# A Nanobody Against a Mixed Patch of Charge and Grease

The difficulty at this site is that opposite kinds of chemistry sit side by side. Exposed strands offer aromatic and greasy surface next to acidic, basic and amide side chains, and a nearby loop adds more charge around a phenylalanine. A binder has to cover the grease without stranding the charges.

The target is a putative calpain-like cysteine peptidase from Trypanosomatidae, possibly one domain of it. The binder is a nanobody, numbered here sequentially along the chain, not by an antibody scheme. Structures and outcomes alike were computed, not measured: each effect reported rests on how a structure prediction model scored the interface.

Target sequence: MGGSNSTNRKIIYKNGRPTFKGDEVVKGFERDNGLLFRIVKRKKGHQTWAFYNDTTQYNMRINVTFAAGCELTALGHTKVVKGERGEWVATVVVMPGKTEMFVEGKIEGFKSNMDAYPVMSDGNGNRLAAGGAVAN

Starting nanobody: QVQLQESGGGLVQPGGSLRLSCAASGSVSSGYSMGWYRQAPGKQREPVAISFRDGSTNYAEPVKGRFTISRDNAQNKVYLQMNSLKPEDTAVYYCWLFDTGSEEFSWGQGTQVTVSS

The two are predicted to dock like this:
């Protein structure tokens, strides 16, 4: 009973649902319903991460630095670069309403940065050649 | 609360250059993204350039290669260097900021850029 922490309790999505089901959901931001959600599936020392953007107006730029001891495979549209000290830097942009598969592997330590920026729209809610398509 | 002040707009001939500035003041947290949107007469507001908190940048397709965004974190300022200006660049240019600490979005009042012979 009660394996969840306070950050993933009572997750309420307002604008859709993620297309990836995991064991844990962590809010990306404190305001509103969390806006952005990290979804983690765990199996015997292995993790799979995805991000779901529950907004209609923001692109989400996600940059995570993983400790050198991690063993990672990039998923989806994620770009992974190895640093000079052996760390891994993974980056993805998640457009409104989308779920992006991020990474999988052995994950020990990490530090994340998440940025939101407005999408390009025509005022009718139609997403134009989205800001995320501009060199993410 | 964060307040944004744009400057540097004006009238310039096609092919010319301008440099816009935006200063953020007030309760700015240690982490934020800043950038520029623009709105031409009768058109929707559209993104121009973004400077993320980690120093990376992003540009809208129509301005790539002509505009450069840069940032002075010590002064909480962002700049937009606009080269090879075209009449289509005529717009009100708005500075914006997303503060990751407060998770709030702020806009400036705008500065007019007019590209005309």
């Amino acid at each position: 009973m009660g394996g969840s922490n306070s950050t993933n309790r009572k997750i309420i999505y307002k604008n859709g649902r993620p297309t990836f089901k995991g064991d844990e959901v962590v809010k990306g931001f404190e305001r509103d319903n969390g806006l952005l959600f990290r979804i983690v599936k765990r199996k015997k020392g292995h993790q799979t991460w995805a991000f779901y953007n529950d907004t209609t107006q923001y692109n989400m730029r996600i940059n995570v630095t993983f400790a050198a001891g991690c063993e990672l495979t990039a998923l989806g549209h994620t770009k992974v670069v190895k640093g000079e000290r052996g760390e891994w830097v993974a980056t993805v942009v998640v457009m409104p309403g989308k779920t992006e598969m991020f990474v999988e592997g052995k994950i020990e330590g990490f530090k994340s940065n998440m940025d939101a920026y407005p999408v390009m729209s025509d005022g009718n809610g139609n997403r134009l050649a989205a800001g995320g398509a501009v060199a993410n | 609360q964060v307040q944004l002040q744009e400057s540097g707009g004006g009238l310039v001939q096609p092919g010319g250059s301008l440099r816009l500035s935006c200063a953020a003041s007030g309760s700015v947290s240690s982490g934020y993204s800043m950038g520029w949107y623009r709105q031409a007469p009768g058109k929707q507001r559209e993104p121009v350039a973004i400077s993320f908190r980690d120093g990376s940048t992003n540009y809208a397709e129509p301005v790539k290669g002509r505009f450069t965004i840069s940032r002075d974190n010590a002064q909480n300022k962002v700049y937009l260097q606009m080269n090879s200006l075209k009449p289509e660049d005529t717009a009100v240019y708005y500075c914006w900021l997303f503060d990751t600490g407060s998770e709030e979005f702020s806009w400036g009042q705008g500065t007019q850029v007019t590209v005309s012979s």

In the starting model, the binder's Ser33 in CDR1 hydrogen-bonded to the target's Asp115. From CDR2, Phe52 lay against the target's Arg61, Asp115 and Tyr117, while Asp54 formed a salt bridge with Arg61. From CDR3, Trp96, Phe98 and Phe105 covered greasy surface, and Glu103 and Glu104 engaged the target's Arg31. This was the first reference.

## F98I + T100I

The annotation for F98I + T100I was: probably a neutral change. In the reference, the binder's Phe98 packed on the target's Phe29 and Ala116. Ile98 moved to the target's Tyr58, Ala116, Tyr117 and Pro118, while Ile100 took over Phe29 and Ala116. Ser33 and Glu103 exchanged or lost polar contacts as the pose shifted. Probably the two greasy side chains shared the work of one phenylalanine, with no net gain. The reference stayed as it was.

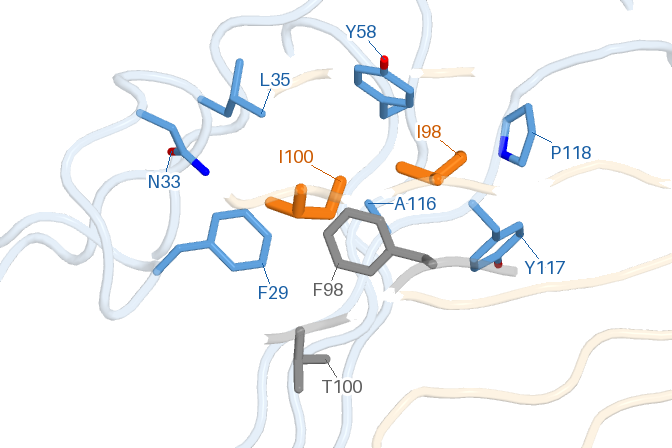
F98I and T100I in CDR3 (old side chains gray, new ones orange), with target residues Phe29, Asn33, Leu35, Tyr58, Ala116, Tyr117 and Pro118 in blue. Dashes in these pictures mark polar contacts in a single prediction; the discussion ignores those that don't recur across predictions.

## S33Y + E103V

With S33Y + E103V, the binder was predicted to bind the target far less avidly. The model no longer placed the variant with confidence, so its new contacts can't be read. What was at stake is clear: Ser33's hydrogen bond to the target's Asp115, and Glu103's contacts with Phe29, Glu30 and Arg31. Valine can neither pair with Arg31's charge nor hydrogen-bond through its side chain, which may have contributed. The two mutations can't be separated, and neither was kept.

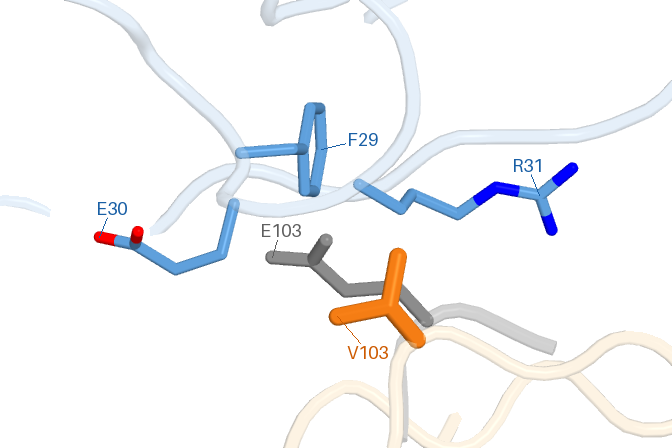
E103V, with the variant laid onto the earlier design's pose, near target residues Phe29, Glu30 and Arg31.

## V28I + R53S

With V28I + R53S introduced, the predicted affinity of the binder for the target rose. Residue 28, in CDR1, had no steady target contact before or after. In CDR2, Arg53 had made only marginal contact with the target's Asn113 and Asp115, whereas Ser53 hydrogen-bonded to both. A small hydroxyl side chain appears to suit this polar pair, though the pose also shifted and the mutations were not tested apart. Both were carried forward into the new reference.

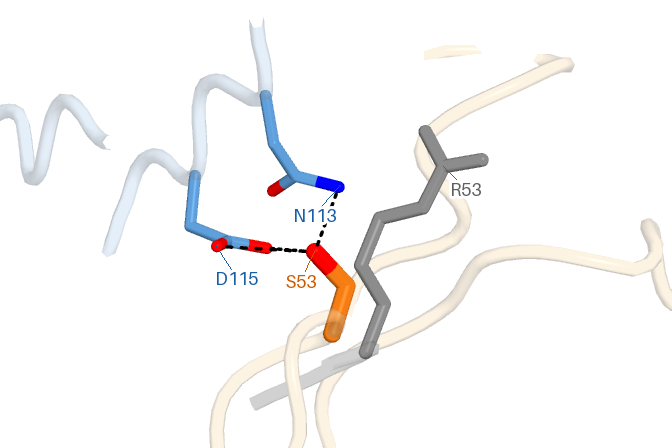
R53S in CDR2, with target residues Asn113 and Asp115.

## S53E + S56Y

Here was the call for S53E + S56Y: predicted binding was sharply down. Glu53 kept a hydrogen bond to the target's Asn113 but put a negative charge close to the target's Asp115. Tyr56 packed on the target's Arg61, where Ser56 had hydrogen-bonded to it. The binder's Tyr37 also lost its hydrogen bond to the backbone of Pro118. Repulsion between the two acids is a likely contributor, but the shares are unknown. The reference kept both serines.

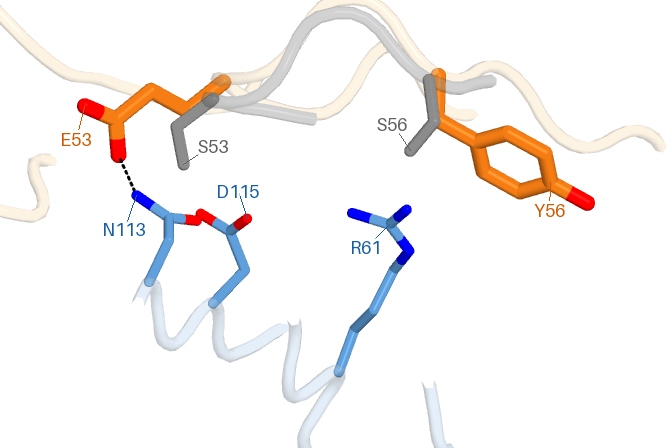
S53E and S56Y in CDR2, with target residues Arg61, Asn113 and Asp115.

## Y59R + F98W + T100S

Versus the reference, the Y59R + F98W + T100S variant was probably the weaker binder. Position 59, at the end of CDR2, had no steady contact with either side chain. Trp98 still packed on the target's Phe29 and Ala116 but no longer on Asp115, and Ser100 lost Thr100's marginal touch on Met114 and Asp115. Tryptophan's extra bulk may have fitted less well, but these small changes don't fully explain the drop. None of the three was kept.

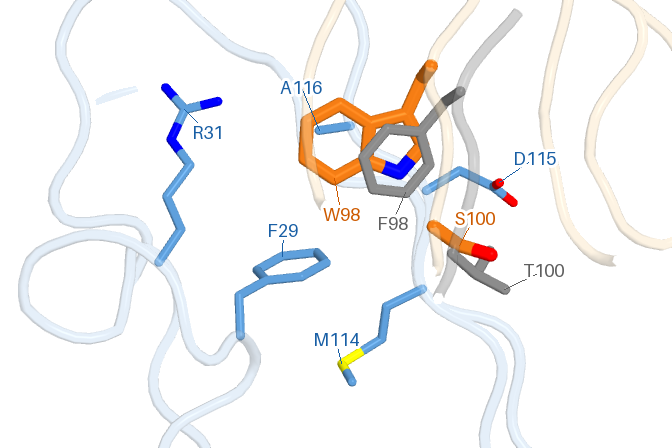
F98W and T100S in CDR3, with target residues Phe29, Arg31, Met114, Asp115 and Ala116.

## Y59S + F105Y

Swap in Y59S + F105Y, and the binder was predicted to end up weaker. Ser59, like Tyr59, made no steady contact. In CDR3, Phe105 had packed on the target's Tyr58, Ala116 and Pro118, and Tyr105 kept only Tyr58. The likely cost was greasy contact lost with no polar partner gained in return. The reference was unchanged.

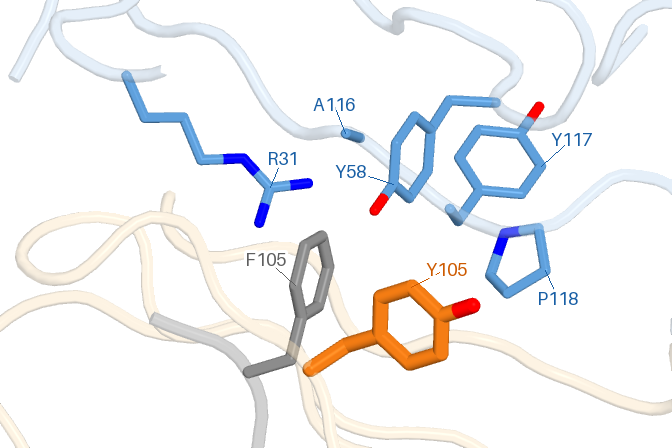
F105Y in CDR3, with target residues Arg31, Tyr58, Ala116, Tyr117 and Pro118.

## G31N + D54G

The annotation for G31N + D54G was: probably a worse binder. Asn31, in CDR1, gained a hydrogen bond to the target's Asn113. Gly54, in CDR2, had no side chain with which to keep Asp54's salt bridge to the target's Arg61. One new neutral hydrogen bond probably didn't repay the lost charge pair. Both mutations were dropped.

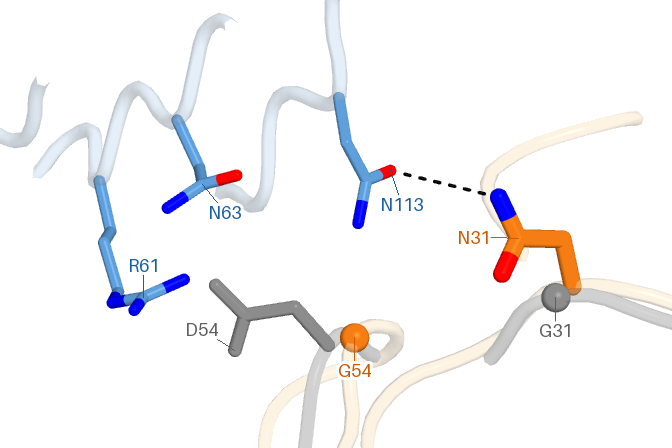
D54G and G31N, with target residues Arg61, Asn63 and Asn113.

## F52L + N58D + F105Y

With F52L + N58D + F105Y, the binder was predicted to bind the target far less avidly. Leu52 kept the target's Tyr117 but lost Arg61 and Asp115. Asp58 made only slight contact with Met120. Tyr105 again kept only Tyr58 as a packing partner, this time adding a hydrogen bond to the backbone of Ala116. Tyr37's hydrogen bond to Pro118 disappeared too. Reduced packing at positions 52 and 105 may explain part of the loss. The reference stood.

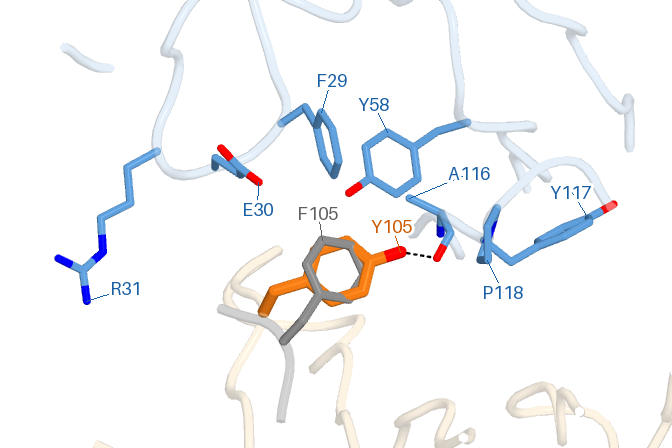
F105Y in CDR3, with target residues Phe29, Glu30, Arg31, Tyr58, Ala116, Tyr117 and Pro118.

## G31S + N58Q + F105R

With G31S + N58Q + F105R introduced, the predicted affinity of the binder for the target rose. Ser31 made no steady contact. Gln58 gained a hydrogen bond to the target's Tyr117. Arg105 gave up Ala116 and Pro118 but still packed on Tyr58 and formed a salt bridge with the target's Asp32. Opposite charges meeting there plausibly helped, though Gln58 may have contributed as well. All three were carried forward.

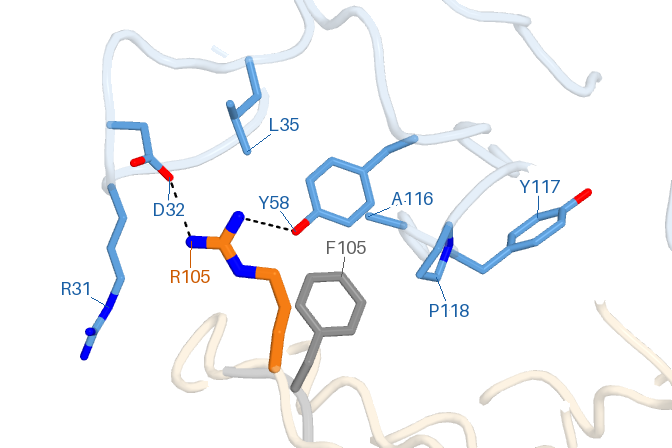
F105R in CDR3, with target residues Arg31, Asp32, Leu35, Tyr58, Ala116, Tyr117 and Pro118.

## S33G + I50S + D54I

Here was the call for S33G + I50S + D54I: predicted binding was far down, and the model gave no trustworthy placement. In the reference, Ser33 hydrogen-bonded to the target's Asp115, Ile50 packed on Tyr117, and Asp54 held Arg61 and Asn63. Glycine and isoleucine can't supply those side-chain polar contacts, and serine is less greasy than isoleucine. Which loss mattered most is unknown. The reference was retained.

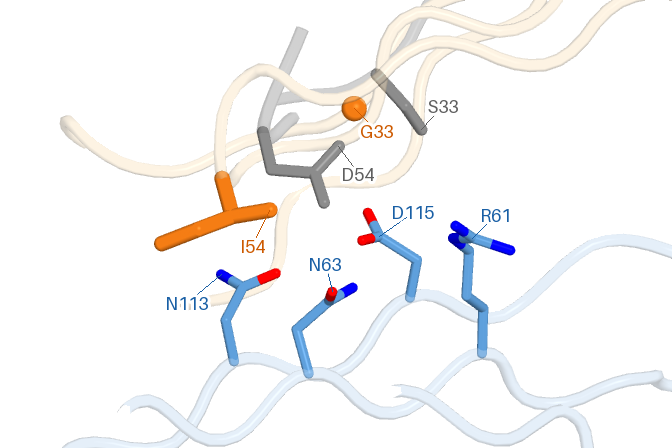
D54I and S33G, with target residues Arg61, Asn63, Asn113 and Asp115.

## S31H + F98L + T100I

Versus the reference, the S31H + F98L + T100I variant was probably a much weaker binder. His31 only grazed the target's Asn113 and Met114. Leu98 moved to Tyr58, Ala116, Tyr117 and Pro118, and Ile100 reached Phe29, Leu35, Tyr58 and Ala116. Greasy contact was therefore not lacking. The binder's Tyr37, however, lost both its packing and its hydrogen bond at Pro118, a possible cost of the shifted pose. The contacts don't settle the matter. Nothing was carried forward.

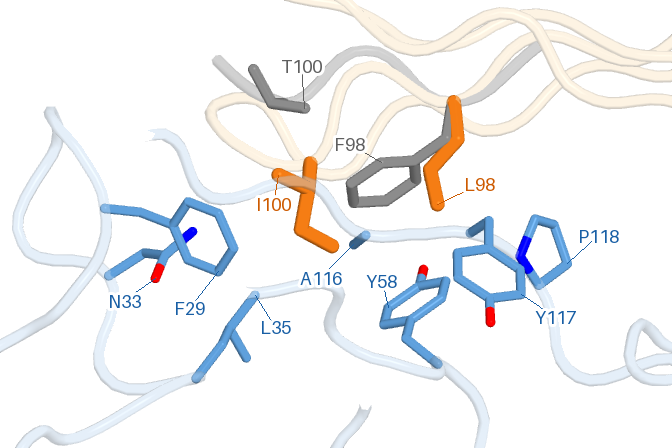
F98L and T100I, with the old binder laid onto the new pose, near target residues Phe29, Asn33, Leu35, Tyr58, Ala116, Tyr117 and Pro118.

## Q58Y + W96K + F98V

Swap in Q58Y + W96K + F98V, and the binder was predicted to end up far weaker. The binder's new Tyr58 packed on the target's Ala130, losing Gln58's hydrogen bond to Tyr117. Lys96 kept only Pro118 of the three residues Trp96 had covered. Val98 left Phe29 and Asp115 for the target's own Tyr58 and Pro118, keeping Ala116. Replacing a broad aromatic with a charged, flexible lysine probably hurt, but three changes came together. The reference kept its originals.

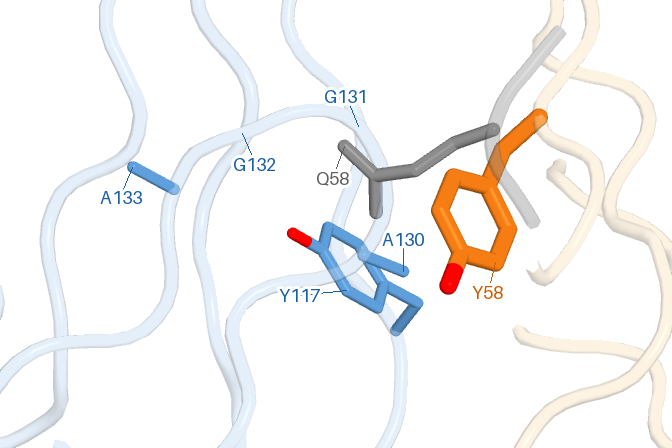
Q58Y in CDR2, with target residues Tyr117, Ala130, Gly131, Gly132 and Ala133.

## D54G + F98I

The annotation for D54G + F98I was: probably a much worse binder. Gly54 lost the salt bridge to the target's Arg61 and the hydrogen bond to Asn63. Ile98 again slid away from Phe29, toward Tyr58, Ala116 and Pro118. Since F98I had been part of a neutral variant earlier, the missing acid is a reasonable suspect, though not an isolated one. Neither mutation was kept.

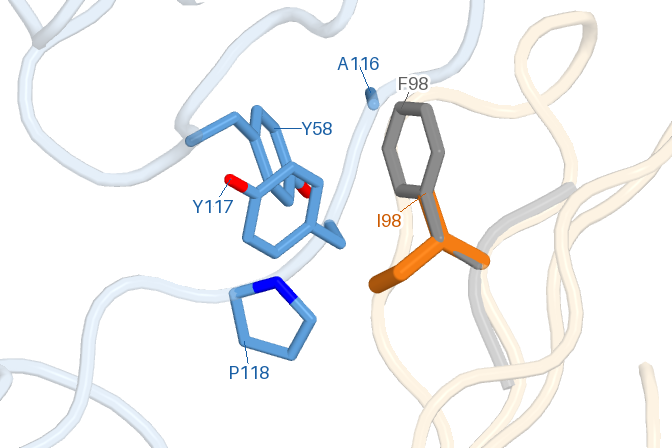
F98I, with the old binder laid onto the new pose, near target residues Tyr58, Ala116, Tyr117 and Pro118.

## S31N + S33L + S53Y

With S31N + S33L + S53Y, the binder was predicted to bind the target far less avidly, again without a dependable pose. Ser33 and Ser53 had both hydrogen-bonded to the target's Asp115, and Ser53 to Asn113 as well. Leucine's side chain can't form such a bond, which may be part of the answer. The reference kept all three serines.

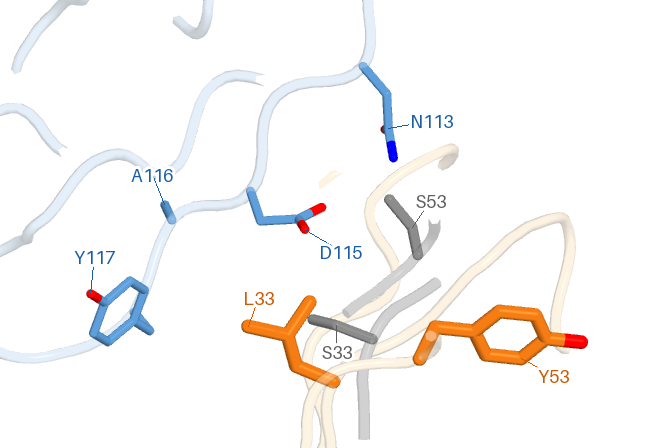
S33L and S53Y, with target residues Asn113, Asp115, Ala116 and Tyr117.

## F52L + D54G

With F52L + D54G introduced, the predicted affinity of the binder for the target fell sharply. Leu52 still packed on the target's Arg61, Asp115 and Tyr117. Gly54 made no steady contact, so the salt bridge to Arg61 and the hydrogen bond to Asn63 were gone. That lost charge pair is the most visible cost, though leucine's part can't be excluded. The reference was unchanged.

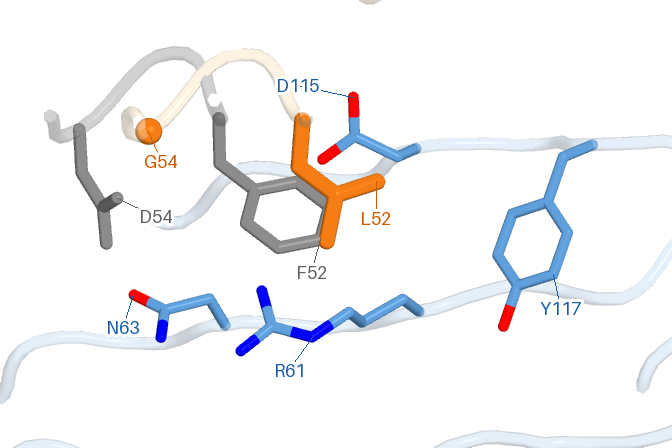
F52L and D54G in CDR2, with target residues Arg61, Asn63, Asp115 and Tyr117.

## S33T + E103Q

Here was the call for S33T + E103Q: predicted binding was up. Thr33 kept the hydrogen bond to the target's Asp115, packed on it too, and added a hydrogen bond to the backbone of Ala116. Gln103 still packed on Phe29 and Arg31 and bonded to Arg31's backbone, but gave up its contacts with Glu30. Threonine's extra methyl group, with its hydroxyl retained, probably helped. Removing a negative charge near Glu30 may have too. Both were carried forward.

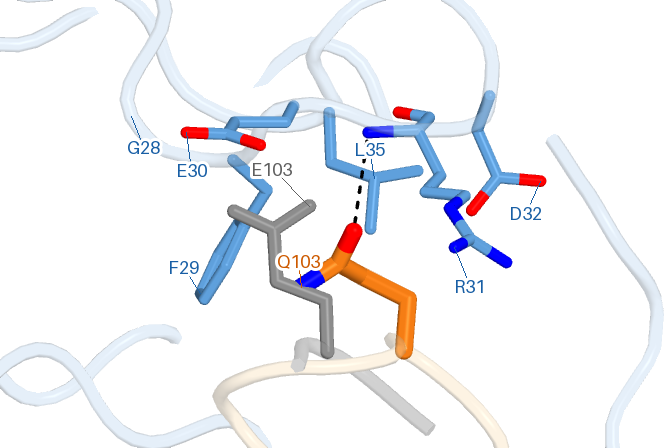
E103Q in CDR3, with target residues Gly28, Phe29, Glu30, Arg31, Asp32 and Leu35.

## The best design

The overall best was this S33T + E103Q variant, which also carried V28I, R53S, G31S, N58Q and F105R. It was predicted to be a far better binder than the starting nanobody, with a confidently modelled interface.

Final nanobody: QVQLQESGGGLVQPGGSLRLSCAASGSISSSYTMGWYRQAPGKQREPVAISFSDGSTQYAEPVKGRFTISRDNAQNKVYLQMNSLKPEDTAVYYCWLFDTGSQERSWGQGTQVTVSS

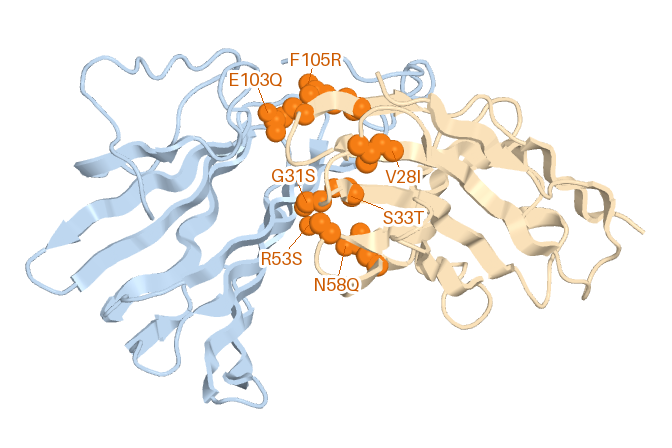
The whole final complex, with the target pale blue, the binder pale orange, and the side chains that differ from the start shown as orange spheres.

## What this target wants from a binder

The predictions favor small hydroxyl side chains facing the target's Asn113 and Asp115: threonine or serine at 33, serine at 53. Tyrosine, glycine and leucine at 33, and glutamate and tyrosine at 53, appeared only in losing variants. An added acid beside Asp115 is best avoided.

They favor keeping Asp54 opposite the target's Arg61. Every variant without it was predicted to be worse, though always with another mutation present.

Aromatic side chains at 52, 96 and 98 look worth keeping over the greasy surface around Phe29, Ala116, Tyr117 and Pro118. Position 98 is the least certain: isoleucine was once neutral alongside T100I, while tryptophan, leucine and valine came only in losing combinations. Ile50 appears useful against Tyr117.

At the charged loop, arginine at 105 can meet Asp32, and a polar side chain at 103 can hold Arg31's backbone. Glutamine at 58 can reach Tyr117. These gains came in combinations, so they remain promising leads, not isolated effects. The broader lesson is to match each charge while keeping the aromatic cover intact.